Shaping a minibinder against Sf122

A tyrosine stood among leucines, lysines and a proline on a helix of Sf122, a protein from Spodoptera frugiperda nuclear polyhedrosis virus. It marked one side of a mostly helical site, where hydrophobic and charged side chains lay close together. The binder placed against it was a 70-residue miniprotein.

Target sequence: MLVLLKNSYKTAMFAFKCPYTENYISVYLNYKTYYFDYYELMVLLEIFCGGQDNILKKGGCDKIINRLKKARFLKIHEAIVLLDCFLNTEKIQKYILNEIYPKLLKYKKNML

Starting binder: NEEDVDAEEFIREFLAFLAEVAKANGSPEYFIRKAAKFKDLLRDIAKIDGIDDEEFEEIFEELVKEALKN

Modelled complex:
């Protein structure tokens, strides 16, 4: 699921094994910023919940979900807010912030 | 350094986005509730950047106020 990038001097793709879904979470580096793909996150959510029928949206989230879907490539905090629009996603949110983000931060520091 | 990674900037962007979502939903309570929910996780992020608990409390409170001002 590679993103085609134009005129970028710093690009990379990372794959993190999600302990809860037996799938990988891809993170894309474009220039200085890390991104998640909206559609990959929604697939992960479906697997984590055990099927599309178990994806339970919180009230009042339609506008932000539609905005994030339109943007497609989400910064880390936007990915967290997307997941937080759905019930019972705290473990994935914590994995992204406590396991994925620190490794991405370390990668950036080592590029110096 | 062009490649600086700054936990404070990450926390600022996170809180600013939560405030933006709260505004779009017409729910000021959303921001307070979510900022409180994510505080411990953001503290852990700050520790990676060498920010101790006392510094974090000061930074977090300032950034919450900043996000609420819009």
């Amino acid at each position: 699921m590679l993103v085609l990038l134009k005129n970028s001097y710093k690009t990379a793709m990372f794959a993190f094994k999600c302990p809860y879904t037996e799938n990988y979470i891809s993170v894309y580096l474009n220039y200085k910023t890390y991104y998640f793909d909206y559609y990959e996150l929604m697939v992960l959510l479906e697997i984590f919940c055990g099927g599309q029928d178990n994806i339970l949206k919180k009230g009042g989230c339609d506008k932000i979900i539609n905005r994030l879907k339109k943007a497609r490539f989400l910064k880390i905090h936007e990915a967290i807010v997307l997941l937080d629009c759905f019930l019972n996603t705290e473990k994935i949110q914590k994995y992204i912030l406590n396991e994925i983000y620190p490794k991405l931060l370390k990668y950036k520091k080592n590029m110096l | 350094n062009e490649e600086d990674v700054d936990a404070e900037e990450f926390i600022r962007e996170f809180l600013a986005f939560l405030a933006e979502v709260a505004k779009a939903n017409g729910s000021p309570e959303y921001f307070i509730r979510k900022a409180a929910k994510f505080k411990d996780l953001l503290r852990d992020i700050a520790k990676i950047d060498g920010i101790d608990d006392e510094e974090f409390e000061e930074i977090f409170e300032e950034l919450v106020k900043e996000a609420l001002k819009n």

All structures and outcomes here were computed, so a prediction settled each comparison and no experiment did.

In the starting model, the binder's first helix laid F10, F14 and F17 across a target surface that included I64, I76, H77, I80, L97 and Y101. Its second helix added F38, L41, I45 and I48, with salt bridges around the edges. A script chose the changes, and each mutant was built on and compared with the best design so far, called the reference. Changes always refer to binder residues.

E20N ranked about level with the starting design. On the first helix, E20 had formed a salt bridge with the target's R67, and asparagine made a hydrogen bond to the same arginine. A neutral polar partner apparently served as well as a charged one, and the reference stayed as it was.

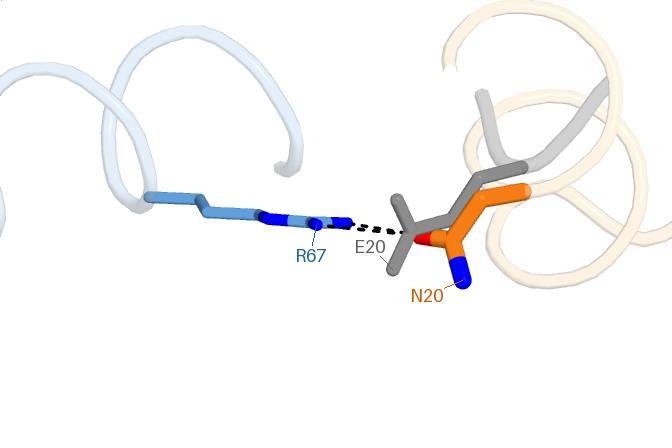
E20N beside the target's R67, with the old side chain in gray, the new one in orange and target residues in blue. In every panel, a dashed line is a polar contact in that particular model; some don't hold up in repeat predictions, and the text doesn't count them.

With N1W, predicted affinity was essentially unchanged. The asparagine at the binder's loop-like tip had only grazed the target's L112, and tryptophan found no lasting contact. The large ring seemed to have nothing to settle against, and it was not kept.

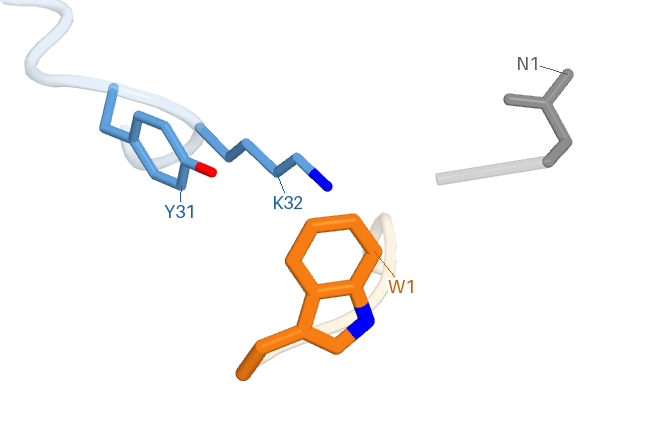
N1W with the target's Y31 and K32, the old binder overlaid on the new pose.

D6E ranked higher and became the reference. Aspartate at this early position in the first helix had made no consistent contact, whereas glutamate packed against the target's L105 and formed a salt bridge with K108. The charge was the same, so the extra methylene probably supplied the reach needed for both.

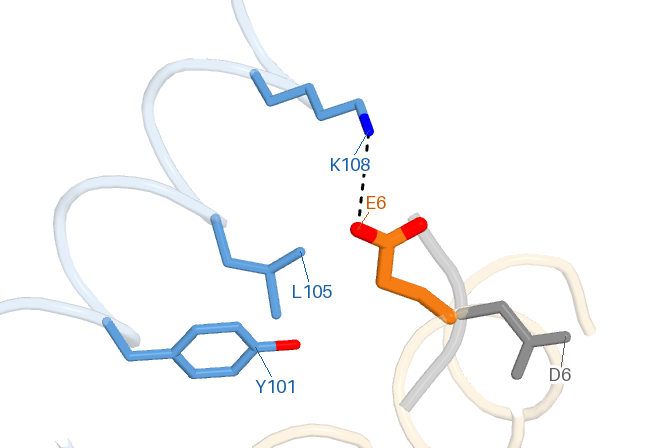
D6E with the target's Y101, L105 and K108.

Predicted affinity was much lower for F14L. The phenylalanine, midway along the first helix, had rested on the target's H77 and I80, and leucine held only H77. New contacts from the binder's E13, F17 and N25 did not compensate. Leucine is also hydrophobic, which suggested that the ring's size and flat shape mattered.

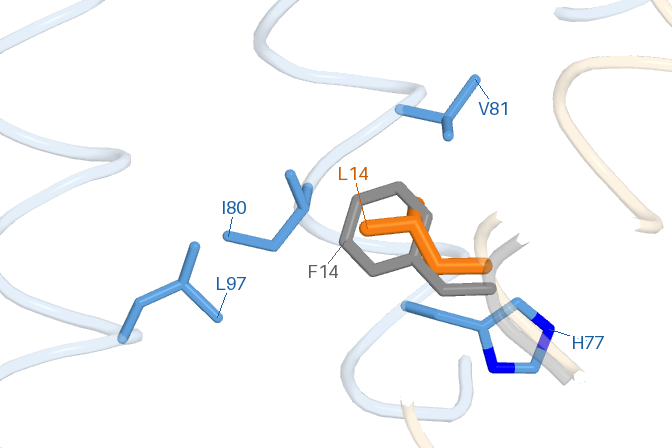
F14L among the target's H77, I80, V81 and L97.

A mutant combining Y30R, L41A and I45L was inferior by the score. Position 30 traded a faint contact with the target's V81 for one with G59. On the second helix, A41 gave up leucine's packing on K94 and L97 and made a backbone hydrogen bond to N98, while L45 kept Y101 but exchanged L97 for P102. Thinner coverage of L97 may have hurt, though no single change could be blamed.

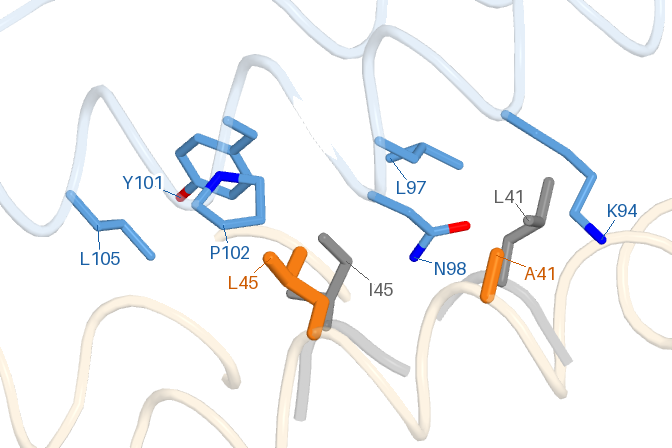
I45L and L41A near the target's K94, L97, N98, Y101 and P102.

F10H ranked far lower. In the reference, this first-helix phenylalanine nestled against the target's I76, L97 and Y101. With histidine, the binder could not be placed reliably, so there were no new contacts to interpret. A smaller, more polar ring was plausibly a poor match for that hydrophobic patch.

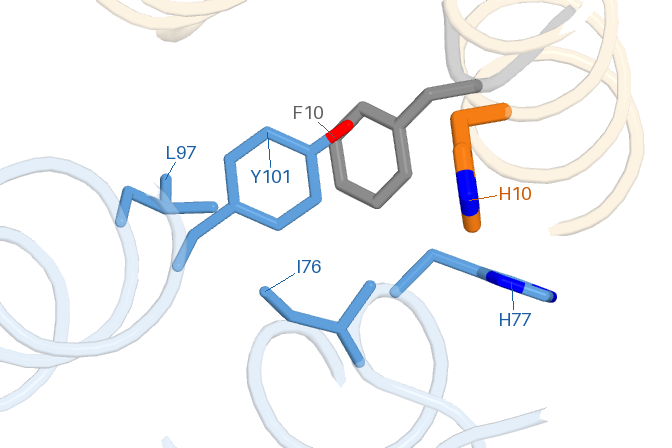
F10H with the target's I76, H77, L97 and Y101.

For D49W, predicted affinity was lower. The aspartate, at the far end of the second helix, had paired with the target's K109, and tryptophan lay on P102 and L105 instead. The binder's E13 picked up K75 and H77, but E6 lost its hold on L105 and K108. The bulky ring may have displaced a more useful neighbor.

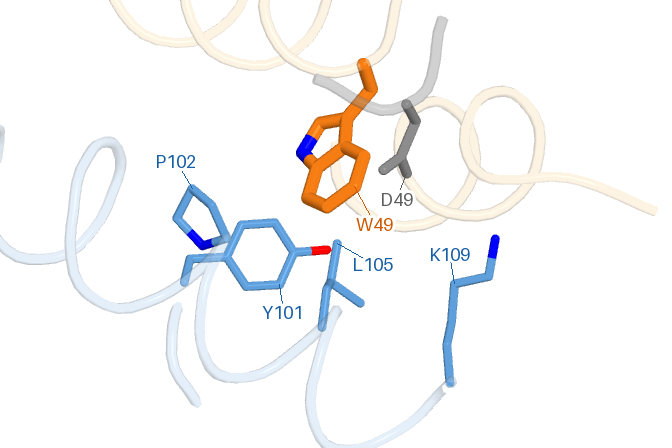
D49W beside the target's Y101, P102, L105 and K109.

Together, L18I, V21M and D49I ranked below the reference. On the first helix, position 18 lost its light touch on the target's V81, and M21 added R67 to valine's contact with I64. I49 replaced the K109 salt bridge with packing on L105. More packing appeared at the binder's E20, K37 and I48, so the contacts gave no clear cause for the decline.

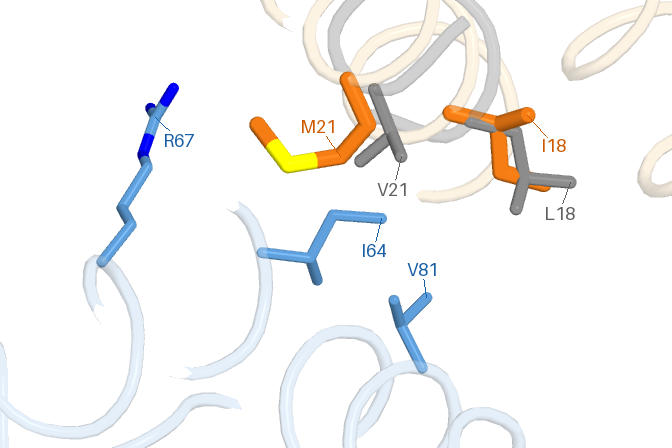
V21M and L18I with the target's I64, R67 and V81.

E13D made no real difference to the ranking and was not adopted. Glutamate and aspartate both just brushed the target's H77 from the first helix, so shortening the side chain apparently gave up little.

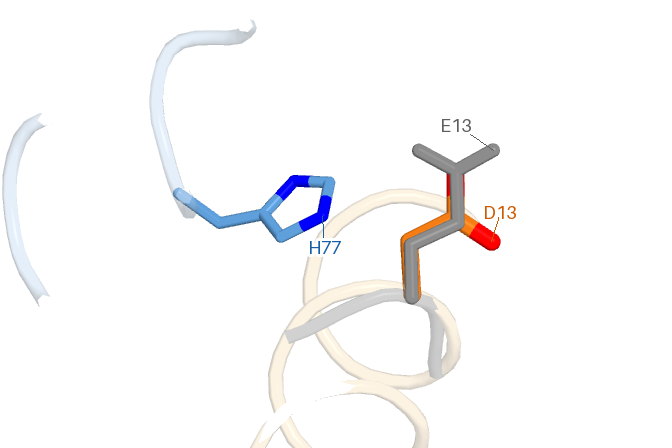
E13D next to the target's H77.

The E20H mutant was inferior by the score. Histidine hydrogen-bonded to the target's R67 and packed against it, in place of the salt bridge. Asparagine had dropped the same charge without a penalty, so the ring's bulk or geometry was a likelier cause.

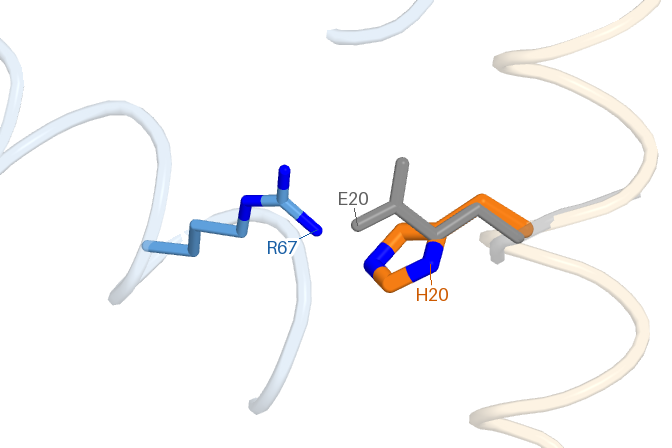
E20H facing the target's R67.

Predicted affinity held roughly steady with E3D. At the start of the first helix, either acid formed a salt bridge with the target's K109, whose flexible side chain could presumably accommodate both lengths. The reference still carried only D6E.

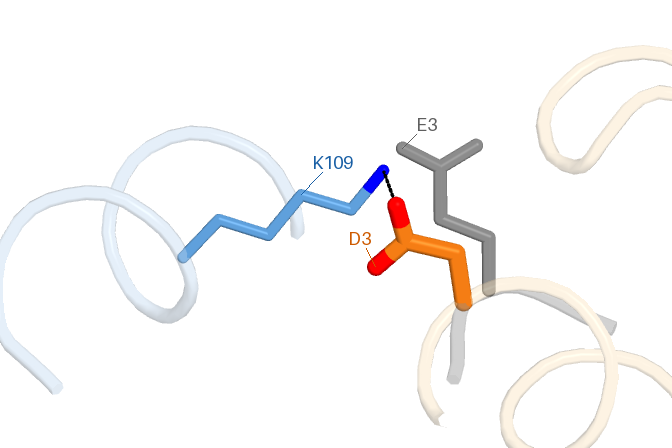
E3D and the target's K109.

The combination of F10V, E20D and Y30T ranked far lower. The original residues had packed on the target's I76, L97 and Y101, paired with R67 and skimmed V81, respectively, but the mutant had no trustworthy placement. Given the histidine result, losing F10 was the leading suspect, although this mutant did not isolate it.

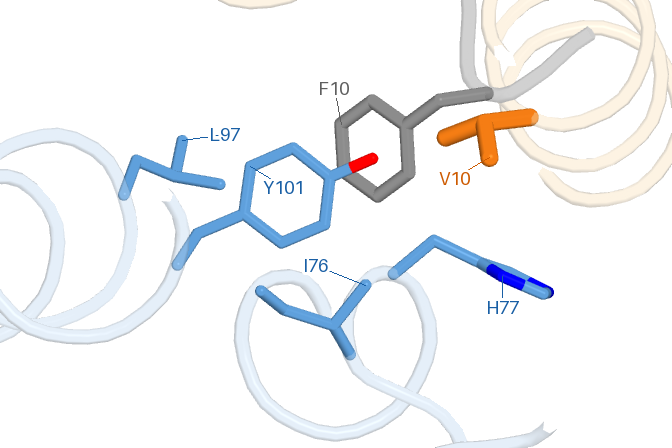
F10V with the target's I76, H77, L97 and Y101.

L41S was superior by the score and joined D6E in the reference. Leucine had packed on the target's K94 and L97, while serine kept L97 and hydrogen-bonded to N98. Elsewhere, the binder's F14 reached L97, and K37 bonded to Q93 and moved away from the like-charged K58, though F38 lost D84. A small polar side chain may have let the helices settle more snugly. Alanine here had lacked both the hydroxyl and the L97 contact, but its accompanying changes prevented a clean comparison.

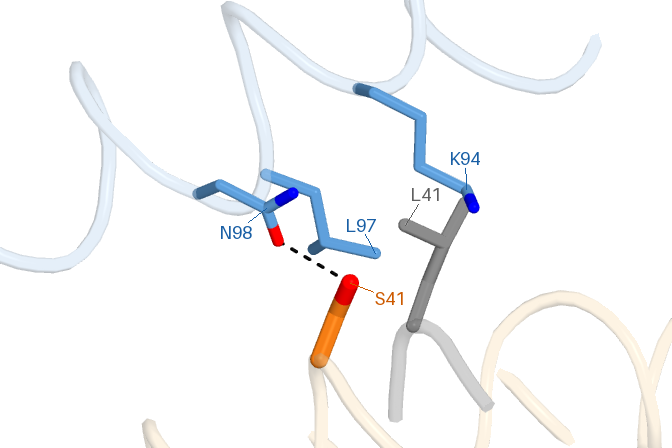
L41S with the target's K94, L97 and N98.

Predicted affinity was higher with E3M, E13D and D49A, and all three were carried forward. E3, which in this reference lay against the target's L112, gave way to a methionine packed on L105 and K109. D13 still only grazed H77, and A49 gave up the K109 salt bridge for a faint touch on L105. The binder's F10 gained H77, while I48 lost L105 and K106, and K37 again approached K58. E13D alone had been neutral earlier, making methionine's packing a plausible source of the gain, but its share could not be separated from alanine's.

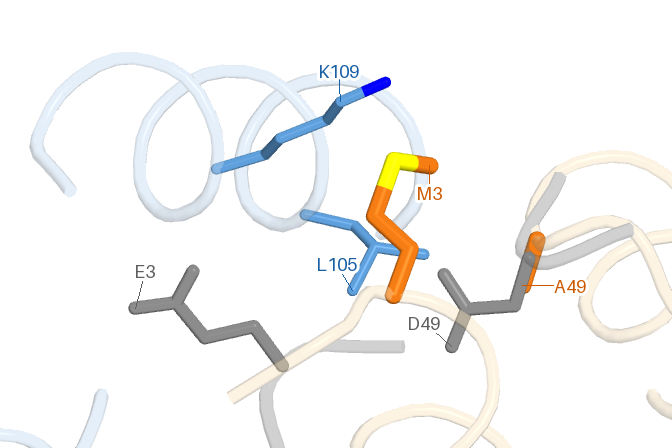
E3M and D49A with the target's L105 and K109, the old binder overlaid on the new pose.

F10Y ranked far below the new reference. Tyrosine retained phenylalanine's contacts with the target's I76, H77 and Y101 but lost L97. The added hydroxyl may have shifted the ring or been costly to bury. As with histidine, being aromatic was not enough at this position.

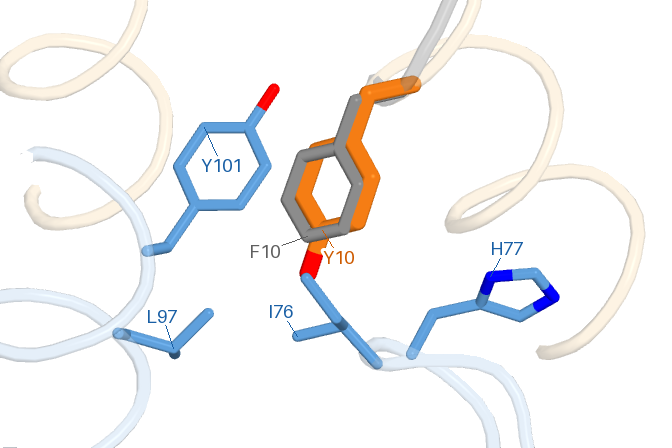
F10Y among the target's I76, H77, L97 and Y101.

F14E was inferior by the score. Glutamate stayed against the target's H77 and I80 but let go of L97, and the binder's E6 lost its packing on L105 and K108. New contacts at D13, L18 and E20 did not make up for it. Like leucine, glutamate probably could not fill the ring's space. The contacts did not fully explain why its penalty was milder, and the references differed.

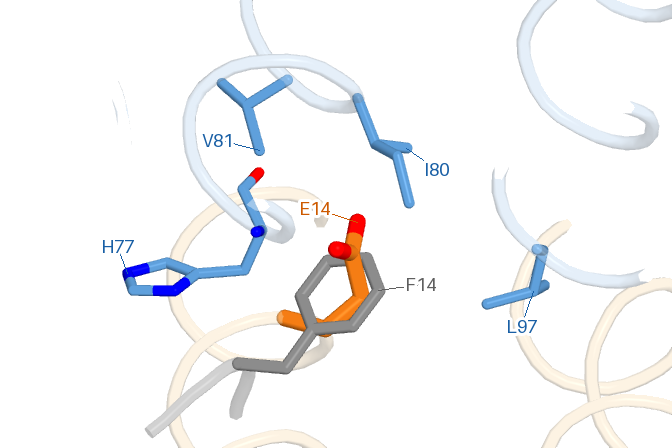
F14E with the target's H77, I80, V81 and L97.

The best design overall carried E3M, D6E, E13D, L41S and D49A. It ranked far higher than the start, and its interface was predicted with confidence.

Final binder: NEMDVEAEEFIRDFLAFLAEVAKANGSPEYFIRKAAKFKDSLRDIAKIAGIDDEEFEEIFEELVKEALKN

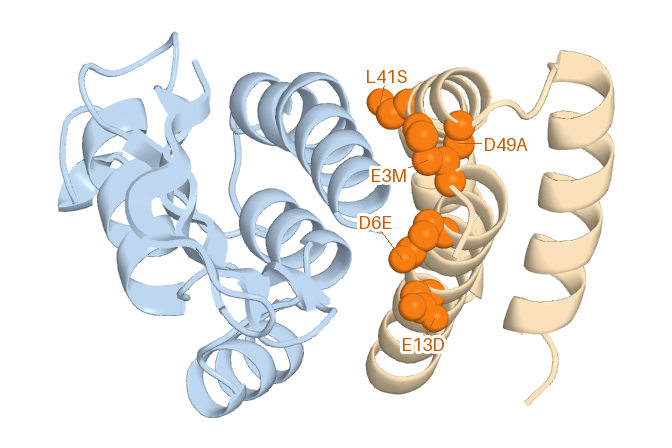
The final complex, with the target in pale blue, the binder in pale orange and side chains that differ from the start as orange spheres.

For this target, the predictions favored phenylalanine at binder positions 10 and 14, covering the target's I76, H77, I80, L97 and Y101. Every mutant that replaced either ring ranked lower, even with a substitute as similar as tyrosine. The binder's F17, F38, I45 and I48 extended that hydrophobic face, though none was tested alone.

Around the core, the predictions favored a fitting length over sheer bulk. Position 6 did better with an acid long enough to reach the target's K108, and position 41 with a small hydroxyl-bearing residue beside N98. Position 20 accepted glutamate or asparagine opposite R67. Methionine at 3 and alanine at 49 were supported only as part of a combination, while positions 1 and 13 tolerated the changes tried. By these predictions, a binder should avoid polar or smaller replacements for the two central rings, histidine at 20, and tryptophan at 49, where it may compete with the binder's E6 for the target's L105.